The binder covered a mixed surface on its target, a HicB family antitoxin from a type II toxin-antitoxin system. Strands and helices there presented aromatic and aliphatic patches among many acidic side chains and a few arginines.

Target sequence: MRKLTCYAWGRPGDWEAICVDYDLPAQGETLDEVRRELADAVDTYLEYVADLPASERQAFLNRKAPLSLRLRLSLESKASQVLTALRLTSDRGGLARARFVVTPTA

Starting binder, a 67-residue minibinder with two helices: MSRRELYELYFEIMREIFREASAEIEAILAKGGGPEAIARAAEVRRESRRLMQEVKRIFREALAKAS

The predicted pose of the binder on its target:
Amino acid sequence: MRKLTCYAWGRPGDWEAICVDYDLPAQGETLDEVRRELADAVDTYLEYVADLPASERQAFLNRKAPLSLRLRLSLESKASQVLTALRLTSDRGGLARARFVVTPTA
Amino acid sequence: MSRRELYELYFEIMREIFREASAEIEAILAKGGGPEAIARAAEVRRESRRLMQEVKRIFREALAKAS
Repeated sequence: MRKLTCYAWGRPGDWEAICVDYDLPAQGETLDEVRRELADAVDTYLEYVADLPASERQAFLNRKAPLSLRLRLSLESKASQVLTALRLTSDRGGLARARFVVTPTA
Repeated sequence: MSRRELYELYFEIMREIFREASAEIEAILAKGGGPEAIARAAEVRRESRRLMQEVKRIFREALAKAS
């Protein structure tokens, strides 16, 4: 079962997310909505990959978000975890962050 | 336009919309995180979401015709 690393961030009513393993974005009004939208985007992407000749599929299964973005999101996620552990988190203009995994339904 | 071409265009357009909105939001918030900047950033996100929903609709219609 493939585990796909995703990050989300947002304010009430305005969430953004990305699946970094396939460079797939989503937006929504809540964290739950962006999780569902990312899962749908992953399933759509894998439909596309399944239609490709077998020799071409690995290039798309390995198409990750840019390294600089992956590094930034990872560092920001770790910083958020540290601030929470030290009880120093505050709403920085109301911005919340989450890191989660998506598992394709097929 | 083939199904493959439709999927490729769809994913690239969605990535472009997302990255352009993210860059604009970062620029807005870099100048200050006051209530007006937060409201402007929220407006950019809402417009980006509206565009992404419309692109998804167009993609689904084109895909149905290409099948």

Every structure and every effect on binding described here came from a prediction model, and none was measured. Each step mutated the incumbent, the best design so far, and was judged against it.

Step 1 combined R4Y in the binder's first helix with S48G in its second. R4 had lain against target Y48 and L52 and formed a salt bridge with E56, while S48 hydrogen-bonded to target Q27. The result was a predicted loss. The tyrosine reached target D51 and L52, but the salt bridge and the bond to Q27 were gone. Either could have mattered, as could glycine's tendency to loosen helices.

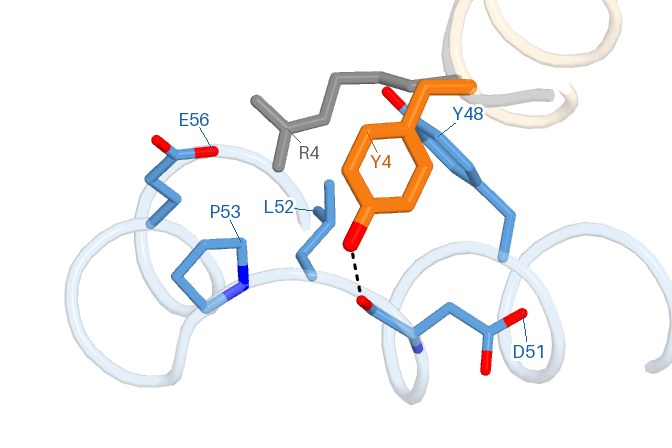
R4Y near target Y48, D51, L52 and E56, with the old side chain gray, the new one orange and target residues blue. In every panel, a dashed line is a polar contact in that particular model; a bond that most other predictions lack is treated as absent in the text.

Step 2 tried S22L, replacing a first-helix serine that hydrogen-bonded to target E16. This variant was predicted to bind more tightly and became the incumbent. The leucine rested on target L69, suggesting that nonpolar contact was worth more here than the hydrogen bond.

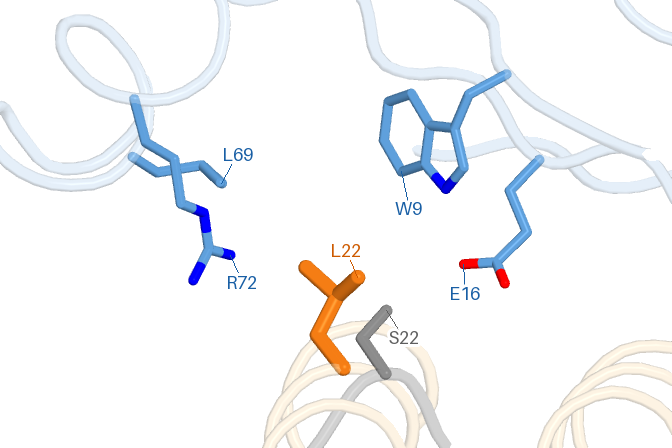
S22L among target W9, E16, L69 and R72.

Step 3 paired F11K with S48V. Binder F11 had nestled among target L24, T44, Y45 and Y48, and binder S48 bonded to target Q27. A large predicted loss followed, and the model could not place the binder reliably. A charge in that mostly nonpolar site was a plausible cause, though the valine could have contributed.

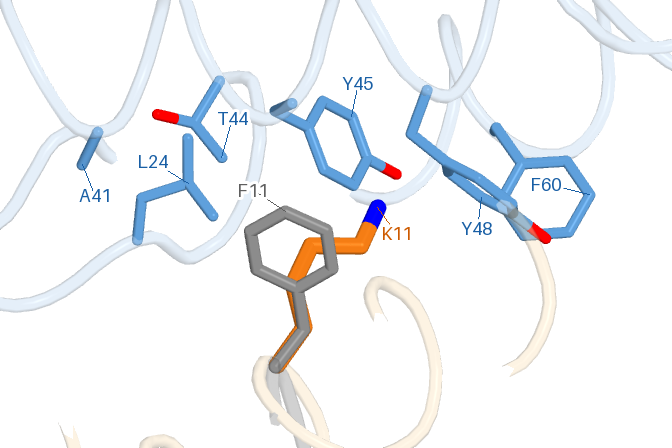
F11K, laid onto the earlier design's pose, with target L24, T44, Y45 and Y48.

Step 4 made F18M and R19K. Binder F18 had covered target W9, A17, I18 and P25, while R19 paired with target D23 and touched P66. The variant was predicted to bind worse. Methionine kept only P25, and lysine found no lasting partner despite its charge, so either substitution may have been responsible.

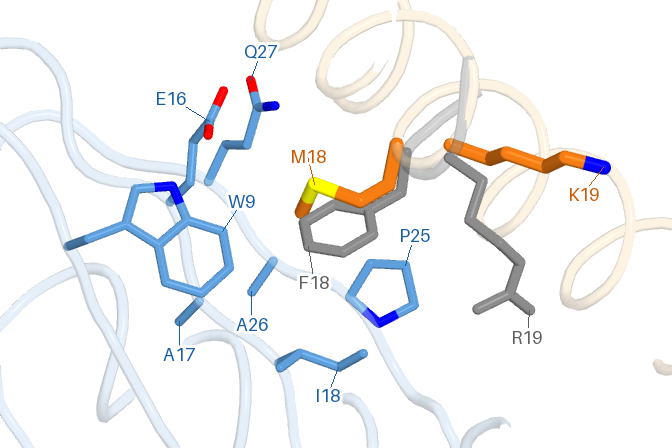
F18M and R19K, with target W9, A17, I18 and P25.

Step 5 introduced R4S and Y7N. Binder R4 had engaged target Y48, L52 and E56, and Y7 lay across target T44 and Y48. Binding was predicted to be far weaker. Serine only grazed the target, and asparagine retained just Y48. Shortening both side chains probably left this target helix poorly covered.

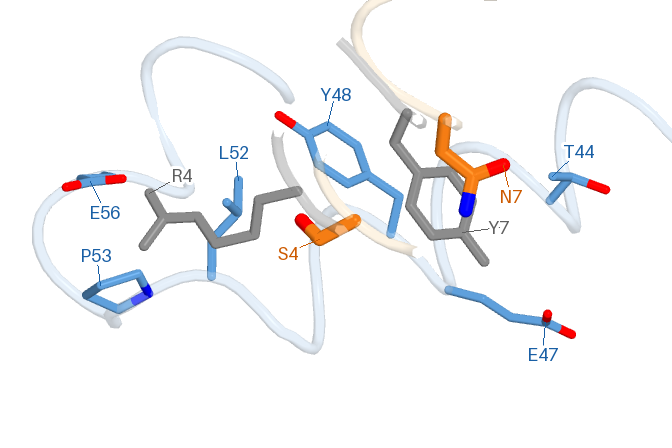
R4S and Y7N beside target T44, Y48, L52 and E56.

Step 6 tested R15I alone. Binder R15 had formed a salt bridge with target D23 and hydrogen bonds to the backbone of Y22 and D23, despite lying near the target's positive R63. The mutation brought a predicted loss. Isoleucine touched target D23 and P25, but it could not supply those polar bonds, which apparently outweighed any repulsion from R63.

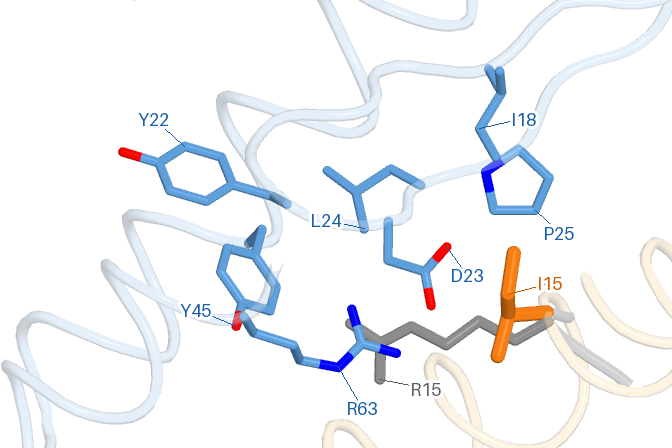
R15I with target Y22, D23, P25 and R63.

Step 7 combined L6I, at a position without persistent target contact, with L22S, which replaced the leucine resting on target L69. This pair was predicted to bind more weakly. I6 stayed off the target and S22 merely brushed target E16, in keeping with the preference for leucine in step 2.

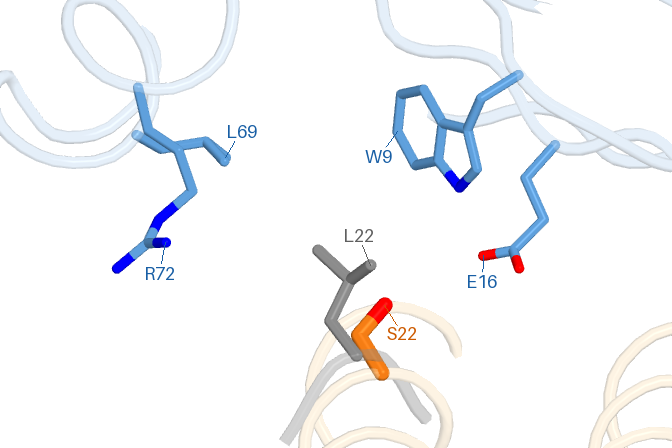
L22S near target W9, E16, L69 and R72.

Step 8 made E8A and R46K. Binder E8 had leaned on target Y48 and hydrogen-bonded to it, while R46 only skimmed target D14. Predicted binding was essentially unchanged, and the incumbent stayed. Alanine hardly reached Y48 and lysine had no regular partner, so the E8 hydrogen bond seemed dispensable.

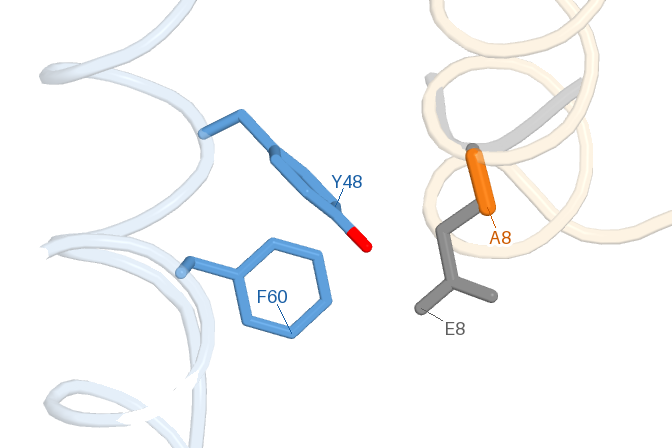
E8A beside target Y48 and F60.

Step 9 tried R49M in the second helix. In the incumbent, this arginine ran along target Q27, G28 and E29 and formed salt bridges with E29 and E33. The outcome was a predicted loss. Methionine preserved the contacts with Q27 and G28, including a backbone hydrogen bond, which pointed to the missing charge as the likely cause.

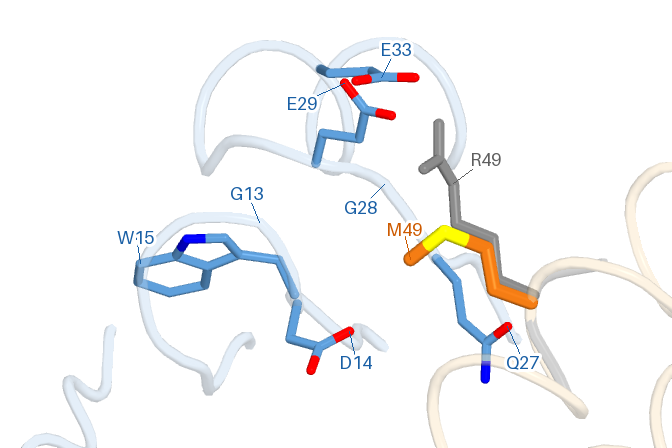
R49M with target Q27, G28, E29 and E33.

Step 10 joined F11V to I25L. Binder F11 had occupied the site lined by target L24, T44, Y45 and Y48, whereas I25 scarcely met target E16. The variant was predicted to bind far worse, with no dependable binding arrangement. Alongside step 3, this suggested that position 11 needed bulk as well as nonpolar character, although neither step changed it alone.

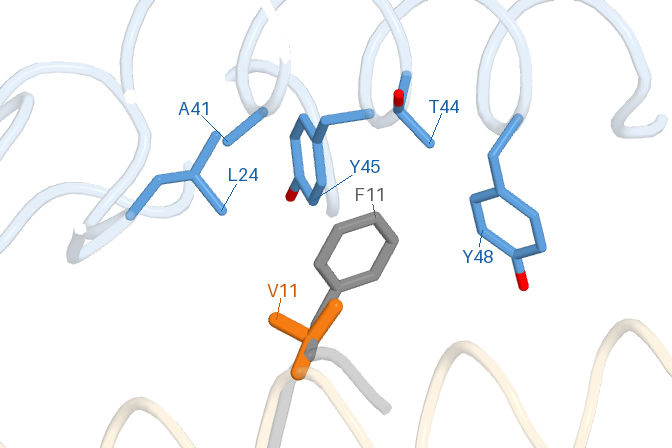
F11V with target L24, T44, Y45 and Y48.

Step 11 tested R15Q, replacing the arginine that bonded to target Y22 and D23. The predicted loss was large. Glutamine kept a hydrogen bond to the D23 backbone but lost the salt bridge and the bond to Y22. Both neutral replacements thus argued for arginine, though the contacts did not clearly explain why glutamine fared worse than isoleucine.

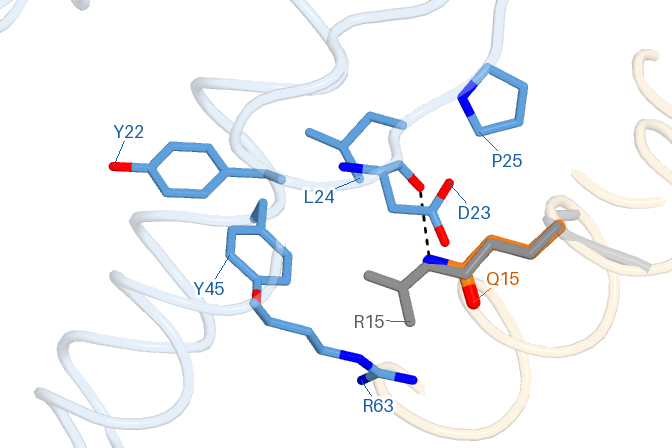
R15Q with target Y22, D23 and R63.

Step 12 made F18S and S48A. Binder F18 had spanned target W9, A17, I18 and P25, and S48 bonded to target Q27. The pair was predicted to bind more weakly. S18 reached only P25, and alanine had no hydroxyl to offer Q27. Exposing the nonpolar patch was a likely cost, but the two effects could not be separated.

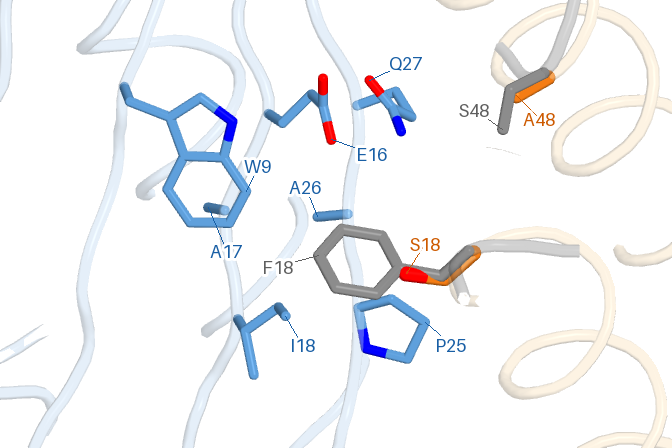
F18S and S48A, with target W9, I18, P25 and Q27.

Step 13 introduced R45N and R49N. Binder R45 had formed salt bridges with target D14 and E16, as R49 had with target E29 and E33. A large predicted loss resulted. The asparagines still touched the target strands, and N45 bonded to the D14 backbone, but short neutral side chains evidently could not replace the charge pairing.

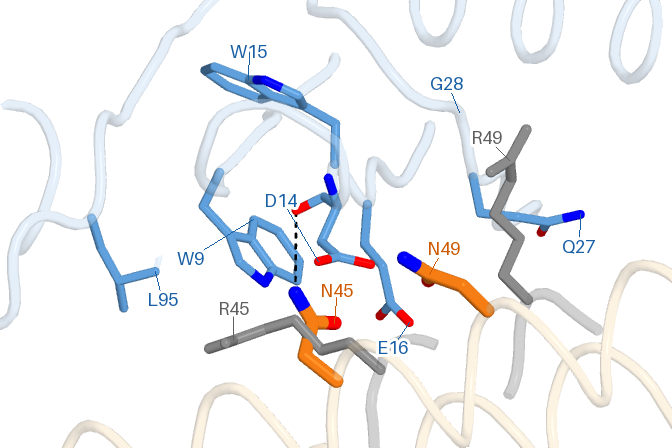
R45N and R49N, with target D14, E16, Q27 and G28.

Step 14 paired L9T with E26D, both in the first helix. L9 had no sustained target contact, and E26 formed a salt bridge with target R72. This gave a predicted gain, and both mutations entered the incumbent. T9 remained off the interface and D26 kept the bridge. Binder L22 now touched target R72, binder E8 met target F60, and binder R4 bonded to target Y48. The binder may have settled more snugly, but neither mutation could take sole credit.

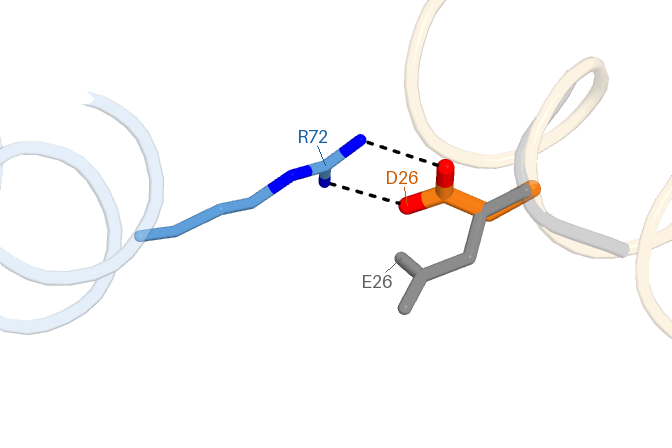
E26D beside target R72.

Step 15 combined F18M with R49F. Binder F18 had contacted target W9, I18 and P25, while R49 lay along target Q27 and G28 and paired with E29 and E33. Binding was predicted to be much worse. Methionine kept the old contacts this time, but F49 lost the salt bridges, and binder R45 lost its bridge to target E16. Weaker charge pairing again looked likely, though methionine may have added to the cost.

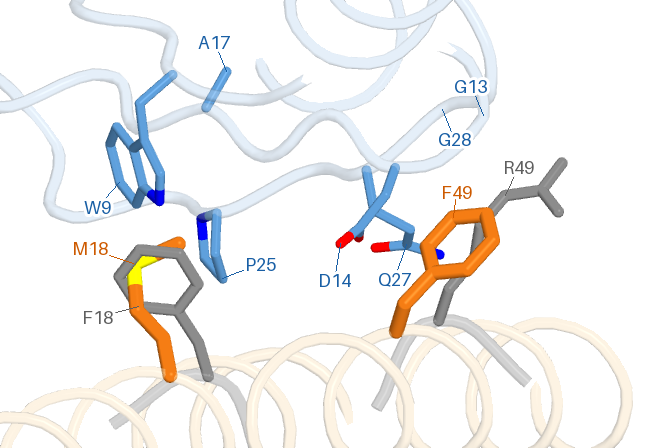
F18M and R49F, with target W9, P25, Q27 and G28.

Step 16 made A42S and L51R in the second helix. A42 had made glancing contact with target D14, and L51 had no regular partner on the target. The variant was predicted to bind better, and both mutations were kept. S42 hydrogen-bonded to D14, a plausible source of the gain. R51 made no lasting contact, although its charge might have helped near so acidic a surface.

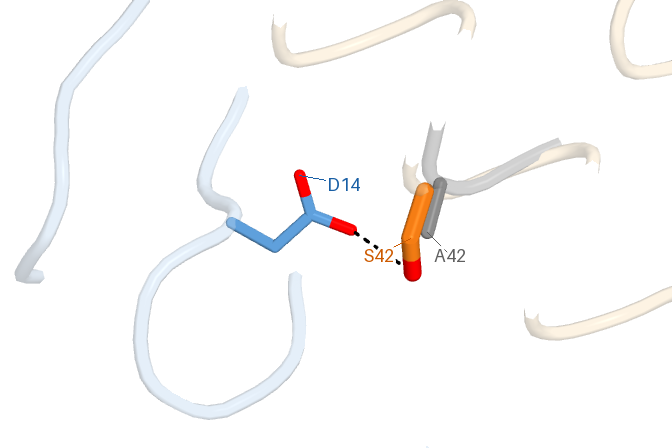
A42S beside target D14.

Step 17 tried S2T, in the binder's opening loop, and A41D, in its second helix. Neither original residue consistently touched the target. The outcome was a predicted loss. T2 stayed clear, while D41 formed a salt bridge with target R11. However, binder S42 switched from target D14 to R11, binder R45 lost its bridge to D14, and binder I38 left R11. The new pairing appeared to disrupt more than it added.

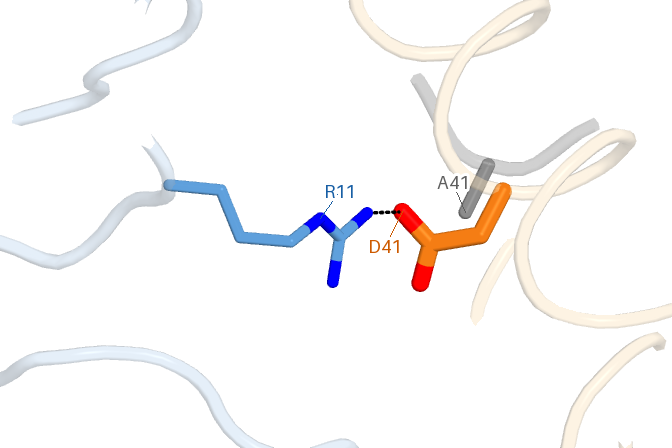
A41D beside target R11.

Step 18 made I13L and A66L, at two binder positions without persistent target contact. Predicted binding stayed about level, and neither was kept. Both leucines remained off the interface, which probably explained the indifference.

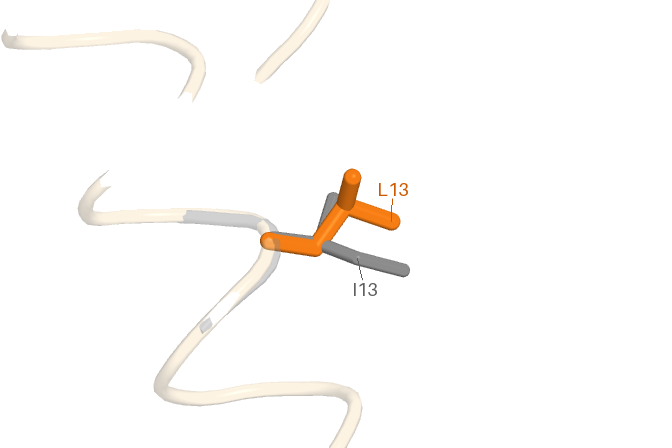
I13L, with no target residue close enough to draw.

The best design overall came from step 16 and carried L9T, S22L, E26D, A42S and L51R. It was predicted to bind far better than the starting binder, with a confidently modelled interface.

Final binder: MSRRELYETYFEIMREIFREALAEIDAILAKGGGPEAIARASEVRRESRRRMQEVKRIFREALAKAS

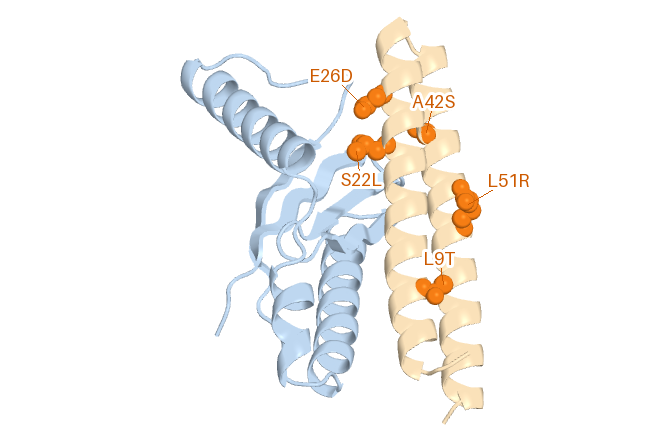
The final complex, with the target pale blue, the binder pale orange and side chains that differ from the start as orange spheres.

Against this target, the predictions favored large nonpolar side chains along the binder's first helix: F11 against target Y45 and Y48, F18 over target W9, I18 and P25, and L22 near target L69 and R72. Binder R4 and Y7 helped cover target Y48. Apart from L22, the evidence for these came from paired mutations.

The predictions also favored arginines facing the target's acids, most clearly binder R15 at target D23 and binder R49 at target E29 and E33, and probably binder R45 at target D14 and E16. Short polar residues completed the interface, with binder D26 at target R72, binder S42 at target D14 and binder S48 at target Q27. The changes to avoid, by these predictions, were neutralizing those arginines, shrinking the aromatic residues, putting a charge at position 11, and adding a salt bridge at the expense of neighboring contacts.